Changes to a nanobody against a BRCT domain of PAX-interacting protein 1

The target is a BRCT domain of mouse PAX-interacting protein 1: PGGKPCSQHIISVTGFVDNDRDDLKLMAYLAGAKYTGYLCRSNTVLICKEPSGLKYEKAKEWRIPCVNAQWLGDILLGNFEALRQVQYS

The starting nanobody, numbered sequentially rather than by an antibody scheme: QVQLQESGGGLVQAGGSLRLSCVASGRTISRDAMVWFRQAPGKERKFVAAIDDQGTDYAESVKGRFTISRDNAKNTVHLQMNSLKPEDTAVYYCHSVDDKTDAEYWGKGTQVTVSS

Structure prediction before any mutation:
């Protein structure tokens, strides 16, 4: 994209497996984000397939925004309004 | 059956060092995200350090004093803890997250006690 729209983001994901997970890793890289396979307090967003699981519960506890995969997809397509959305609260 | 077994905890004086180990069996952890958490009595479990294929990360309270490392040949993760403080007293838990499936595993914990 014409900049690094997620350059301030440290992304983790939950509920995605195999190729879907690999695709999200690549999408995060293309958006300029850092990616971690774990979740810690320094993460800035969690991409969830479902609002459930240990990562999701930790993200809620730590007030890390939880979003769906469409969030990242929209950003890569140039829809930057997505940067302000929280899908799961 | 996947098991994570921590060892290396104990009683140490402030300023001292300990080296924790977490040995995995039942799966190869070389591609997992490996994390150490700790829990003091009456408190929530807190992140300490992590290692994955992207690098390492540390809680601010331990940065510069603790070092996480992985020995894939021995299917083991280590936490070297230097300059220990009484506030580091906790049960330390090893945690793994499967890079492909998001499956999570926990060890039973090892007690670290730092006396002043």
């Amino acid at each position: 994209p014409g900049g690094k729209p997620c350059s301030q983001h440290i992304i983790s994901v939950t509920g995605f497996v195999d190729n879907d997970r690999d695709d999200l890793k690549l999408m995060a890289y293309l958006a300029g984000a850092k990616y971690t396979g774990y979740l810690c307090r320094s993460n800035t967003v969690l991409i969830c397939k479902e609002p459930s699981g240990l990562k999701y519960e930790k993200a809620k506890e730590w007030r890390i925004p939880c979003v769906n995969a469409q969030w990242l997809g929209d950003i890569l397509l140039g829809n930057f309004e997505a940067l302000r959305q929280v899908q799961y609260s | 059956q996947v098991q994570l077994q921590e060892s290396g905890g104990g009683l140490v004086q402030a300023g001292g060092s300990l080296r924790l180990s977490c040995v995995a069996s039942g799966r190869t952890i070389s591609r997992d995200a490996m994390v150490w958490f700790r829990q003091a009595p009456g408190k929530e479990r807190k992140f300490v350090a992590a290692i994955d294929d992207q690098g390492t990360d540390y809680a601010e309270s331990v940065k510069g004093r603790f070092t996480i490392s992985r020995d894939n040949a021995k299917n083991t993760v280590h936490l070297q803890m230097n300059s220990l403080k009484p506030e580091d007293t906790a049960v330390y838990y090893c945690h793994s997250v499967d890079d492909k499936t998001d499956a999570e595993y926990w060890g039973k914990g090892t007690q670290v006690t730092v006396s002043s």

All structures here, and every verdict on whether a change strengthens, weakens or maintains binding, are computed rather than measured.

1. What happens if the binder's CDR3 changes from E to D at position 104? Prediction: affinity stays about the same, and the change is dropped. E104 only grazes target L54 and K55, and the shorter acid keeps the charge while still brushing L54. Elsewhere, binder E44 gains a salt bridge with target R41.

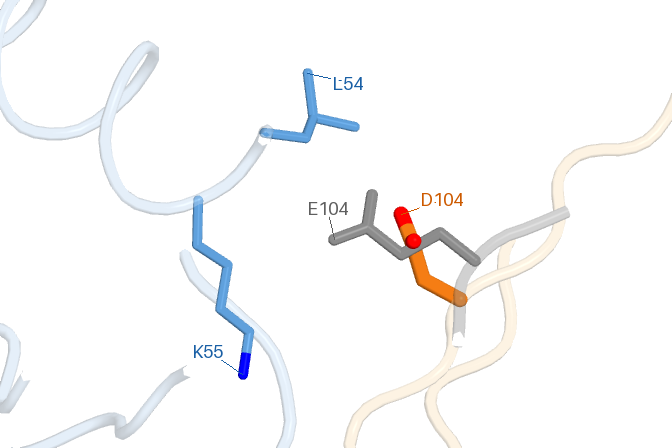
E to D at position 104, with the old side chain gray, the new one orange, and target L54 and K55 blue. In every panel, a dashed line is a polar contact in that particular model; the discussion ignores those that don't recur across predictions.

2. What about E to S at position 104? Prediction: this variant binds better and becomes the best design so far. The small, neutral serine makes no lasting target contact. The bridge from binder E44 to target R41 appears again, but it brought no benefit with aspartate, so the contacts leave the gain unexplained.

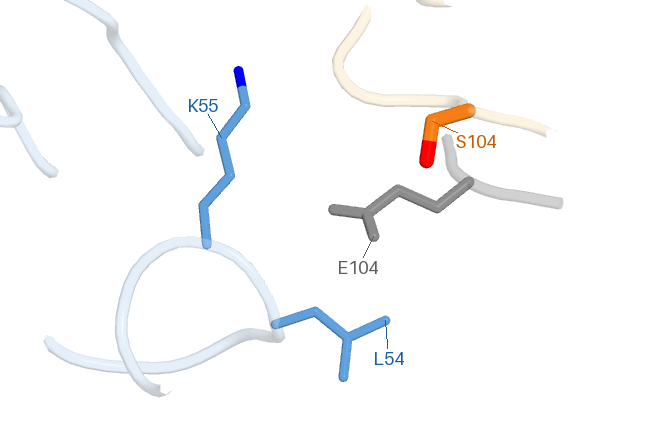
E to S at position 104, with target L54 and K55.

3. How does CDR3 respond to D to A at position 98 together with T to N at position 101? Prediction: the modelled interface improves, and both changes are kept. Both positions retain their contacts, while binder K100 gains packing against target D18 and D22, and binder D102 loses its salt bridge with target K55. Neither change can be credited alone.

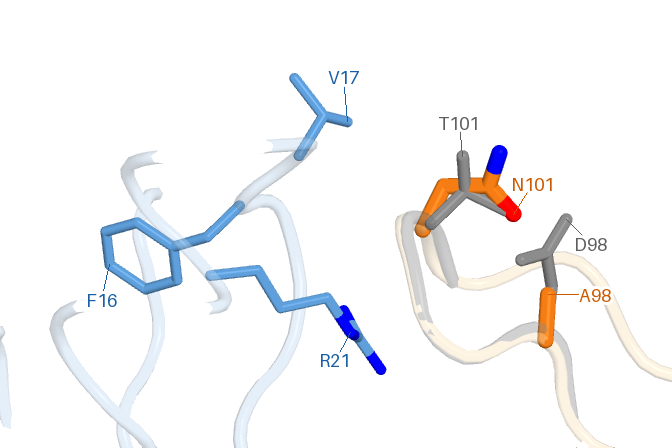
D to A at position 98 and T to N at position 101, with target F16, V17 and R21.

4. In CDR1, what does A to N at position 33 do? Prediction: it is expected to reduce affinity, so alanine stays. A33 lightly touches target Y38, whereas asparagine rests against target G37. A larger, polar group may fit poorly so near the target's backbone.

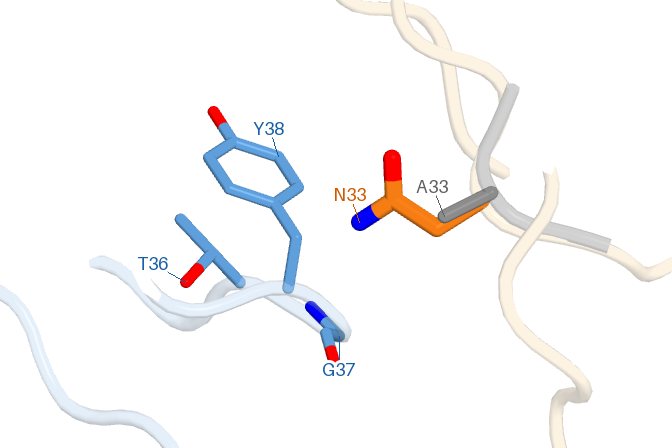
A to N at position 33, with target T36, G37 and Y38.

5. What follows from D to H at position 102? Prediction: affinity decreases sharply, no reliable binding pose emerges, and D102 stays. The aspartate hydrogen-bonds to target T14 and the backbone of G15, and forms a salt bridge with target R21. Histidine, bulkier and without the negative charge, probably cannot reproduce this network.

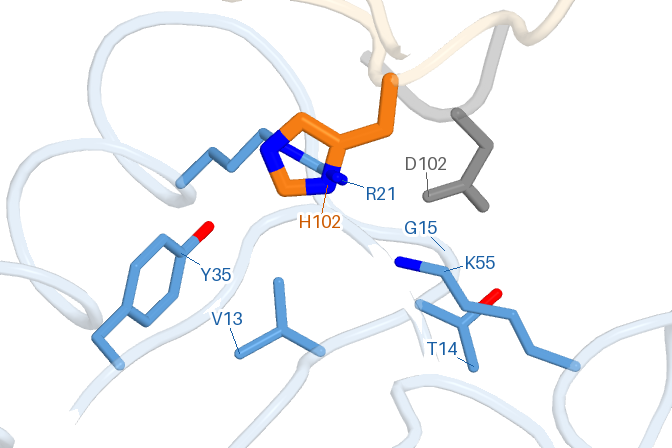
D to H at position 102, overlaid on the earlier design's pose, with target T14, G15 and R21.

6. In CDR2, what comes of D to K at position 52? Prediction: this is a far poorer predicted binder, with no convincing placement, and it is discarded. D52 only brushes target Y35, so the trouble may lie in bringing a positive charge to a site rich in lysine and arginine.

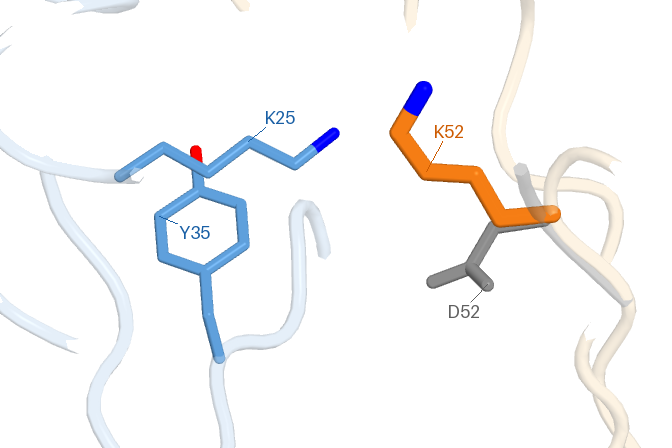
D to K at position 52, overlaid on the earlier design's pose, with target K25 and Y35.

7. How does V to L at position 97, in CDR3, fare? Prediction: the modelled interface deteriorates, and valine is retained. V97 lies against both target G37 and Y38, while leucine keeps only Y38. Binder A33 picks up G37, but binder E44 loses its bridge to target R41. The more compact valine seems to fit better.

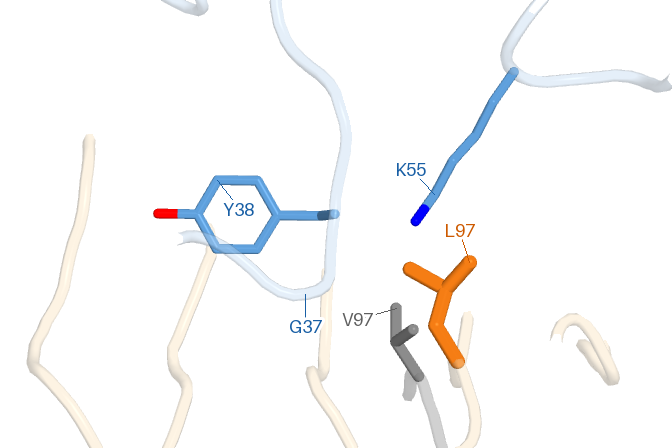
V to L at position 97, with target G37, Y38 and K55.

8. What if CDR2 changes from D to G at position 57? Prediction: the variant binds much worse, its pose is uncertain, and it is set aside. D57 forms a salt bridge with target K34. Glycine cannot supply that charge and may also loosen the loop.

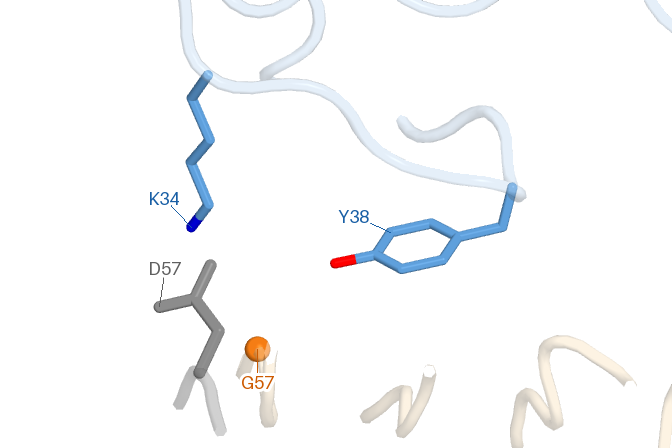
D to G at position 57, with target K34 and Y38.

9. What is the effect of D to E at position 52? Prediction: it is expected to enhance affinity and is carried forward. Where aspartate grazes target Y35, glutamate packs against target T36 and Y38 and hydrogen-bonds to the backbone of G37. Binder Q54 also gains a hydrogen bond to the backbone of target Y35. The reach of one extra methylene apparently outweighs losses elsewhere, including the salt bridge from binder D53 to target K25.

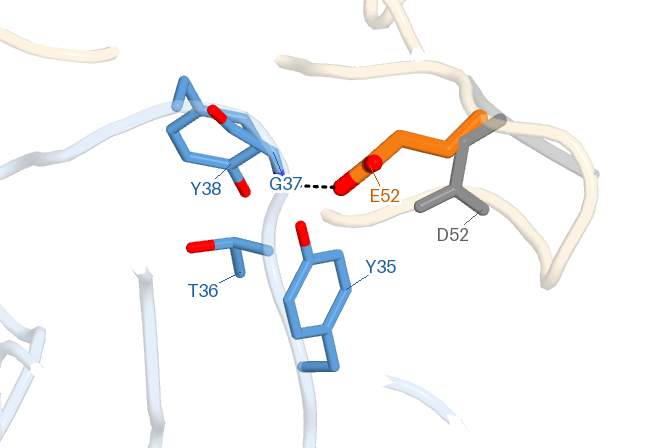
D to E at position 52, with target Y35, T36, G37 and Y38.

10. What does A to F at position 50, in CDR2, bring? Prediction: affinity decreases greatly, so alanine remains. Either side chain contacts target Y38, but with phenylalanine, binder F47, E52 and Q54 lose contacts with target C40, T36 and Y35, respectively. The large ring probably wedges its neighbours away from the target.

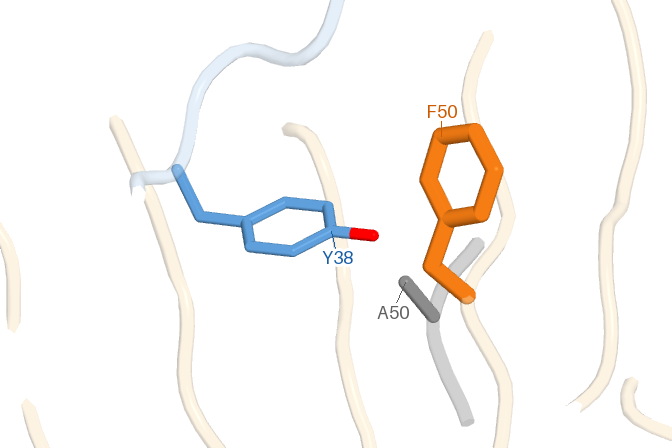
A to F at position 50, with target Y38.

11. How about A to R at position 33? Prediction: the variant binds far worse, lacks a dependable pose, and is dropped. In the best design so far, A33 sits against target G37. Taken with the asparagine result, this suggests little room for a larger, polar side chain.

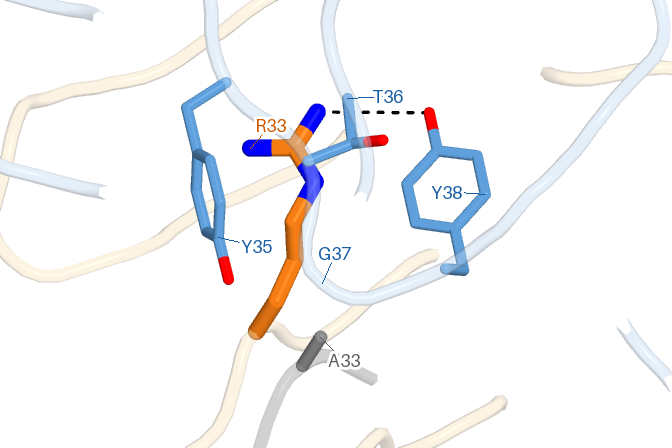
A to R at position 33, with target Y35, T36, G37 and Y38.

12. What happens with D to E at position 99, in CDR3? Prediction: affinity is essentially unchanged, and D99 stays. Both acids make a backbone hydrogen bond to target R21, and both lie near the like charge of target D22. Binder K100 and N101 gain some packing, without evident benefit.

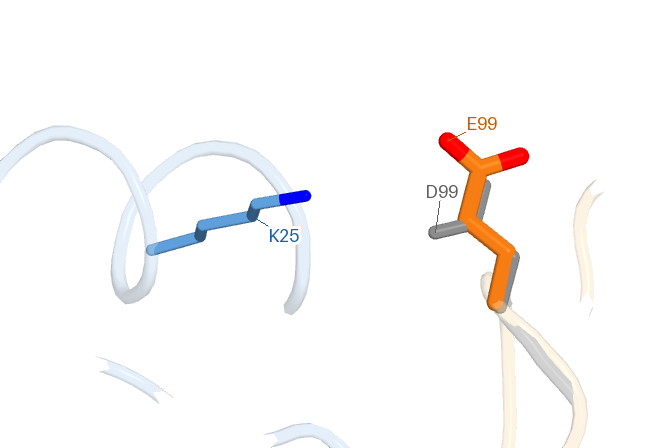
D to E at position 99, with target K25.

13. What of A to T at position 98 combined with D to R at position 102? Prediction: the pair is expected to reduce affinity greatly, leaving no trustworthy pose, and neither change is kept. A98 merely skims target R21, whereas binder D102 pairs with its charge. An arginine facing R21 would plausibly be repelled, though this variant cannot separate the two effects.

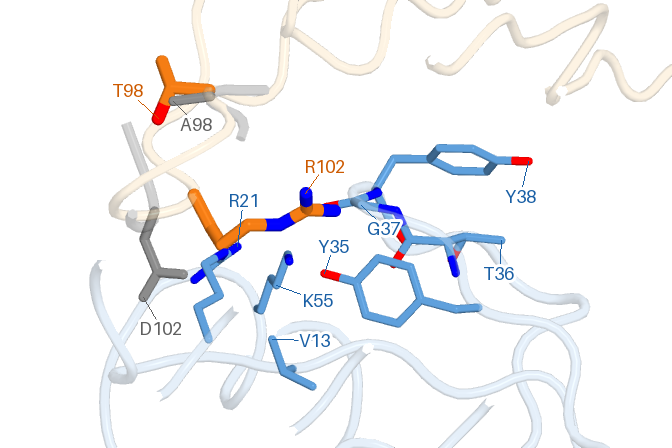
A to T at position 98 and D to R at position 102, overlaid on the earlier design's pose, with target R21, Y38 and K55.

14. Where does V to S at position 35, in CDR1, lead? Prediction: the modelled interface deteriorates severely, and valine stays. V35 presses against target Y38, while serine holds no stable contact. The tyrosine ring likely needs the nonpolar surface that valine offers.

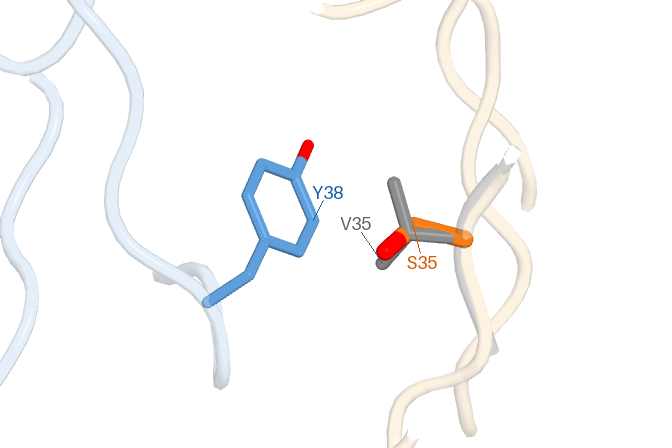
V to S at position 35, with target Y38.

15. What results from D to W at position 99? Prediction: this variant is a much poorer predicted binder and is not kept. Tryptophan preserves the backbone hydrogen bond to target R21 and removes the like charge near target D22, and binder D102 regains its bridge to target K55. However, binder K100 loses its salt bridge with D22, perhaps because the bulky ring shifts the loop.

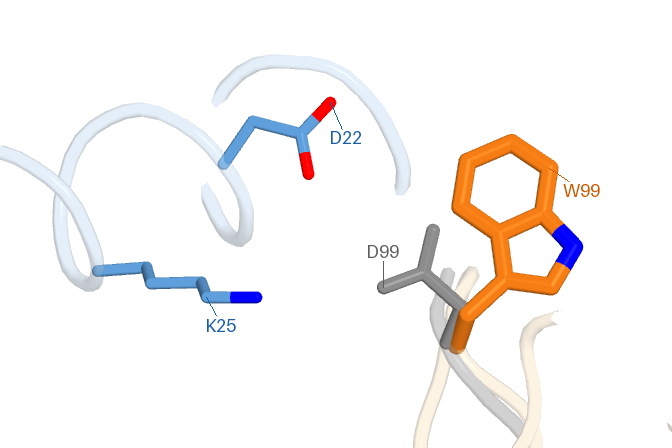
D to W at position 99, with target D22 and K25.

16. How do E to K at position 52 and D to T at position 102 act together? Prediction: affinity decreases steeply, no clear pose is found, and both acids stay. The changes remove the side chains that engage target T36 to Y38 and target T14, G15 and R21. Lysine at 52 was already unfavorable alone, so threonine's share is unknown.

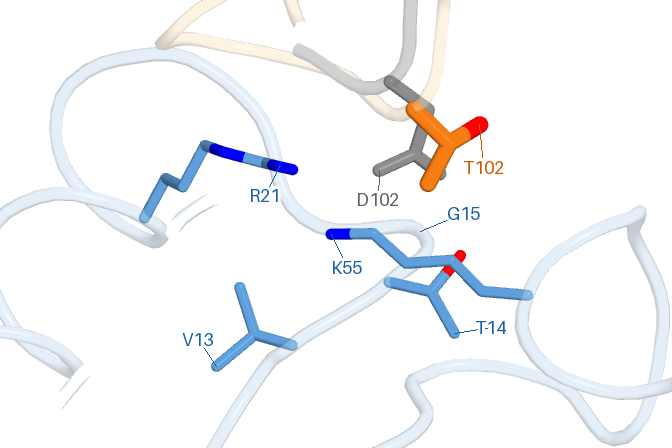
D to T at position 102, overlaid on the earlier design's pose, with target T14, G15 and R21.

17. What does E to L at position 52 do? Prediction: the variant binds much worse and cannot be placed with confidence, so glutamate stays. Leucine might pack against target T36 and Y38, but its side chain cannot hydrogen-bond to the backbone of G37. This position appears to need an acidic tip as well as reach.

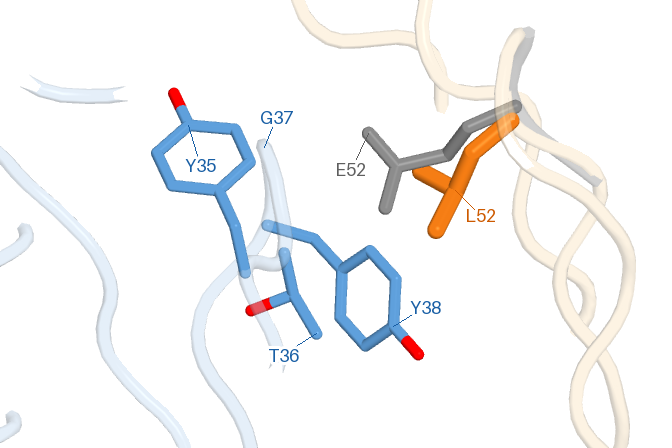
E to L at position 52, overlaid on the earlier design's pose, with target T36, G37 and Y38.

The best design overall is variant 9, which is predicted to bind far better than the start. It carries D to E at position 52, D to A at position 98, T to N at position 101 and E to S at position 104.

Its sequence: QVQLQESGGGLVQAGGSLRLSCVASGRTISRDAMVWFRQAPGKERKFVAAIEDQGTDYAESVKGRFTISRDNAKNTVHLQMNSLKPEDTAVYYCHSVADKNDASYWGKGTQVTVSS

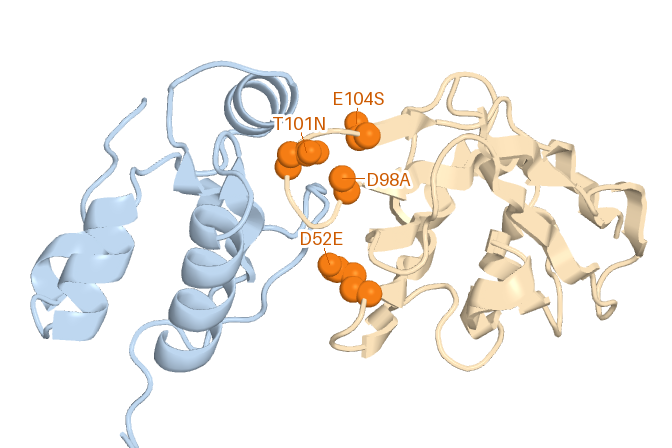
The final complex, with the target pale blue, the binder pale orange, and side chains that differ from the start as orange spheres.

What, then, does this target want? Around target G37 and Y38, the predictions favor a close nonpolar fit, with binder alanines at 33 and 50 and valines at 35 and 97 alongside framework F47. They also favor well-placed binder acids: E52 reaching the backbone of target G37, D57 pairing with target K34, and D102 engaging target T14, G15 and R21. Binder residues 99 to 101 add backbone hydrogen bonds, and K100 pairs with target D22. Either acid serves at 99, while serine is preferred to an acid at 104.

The predictions argue against extra bulk at 33, 50 or 97, tryptophan at 99, a small polar residue at 35, and giving up the negative charge at 52, 57 or 102.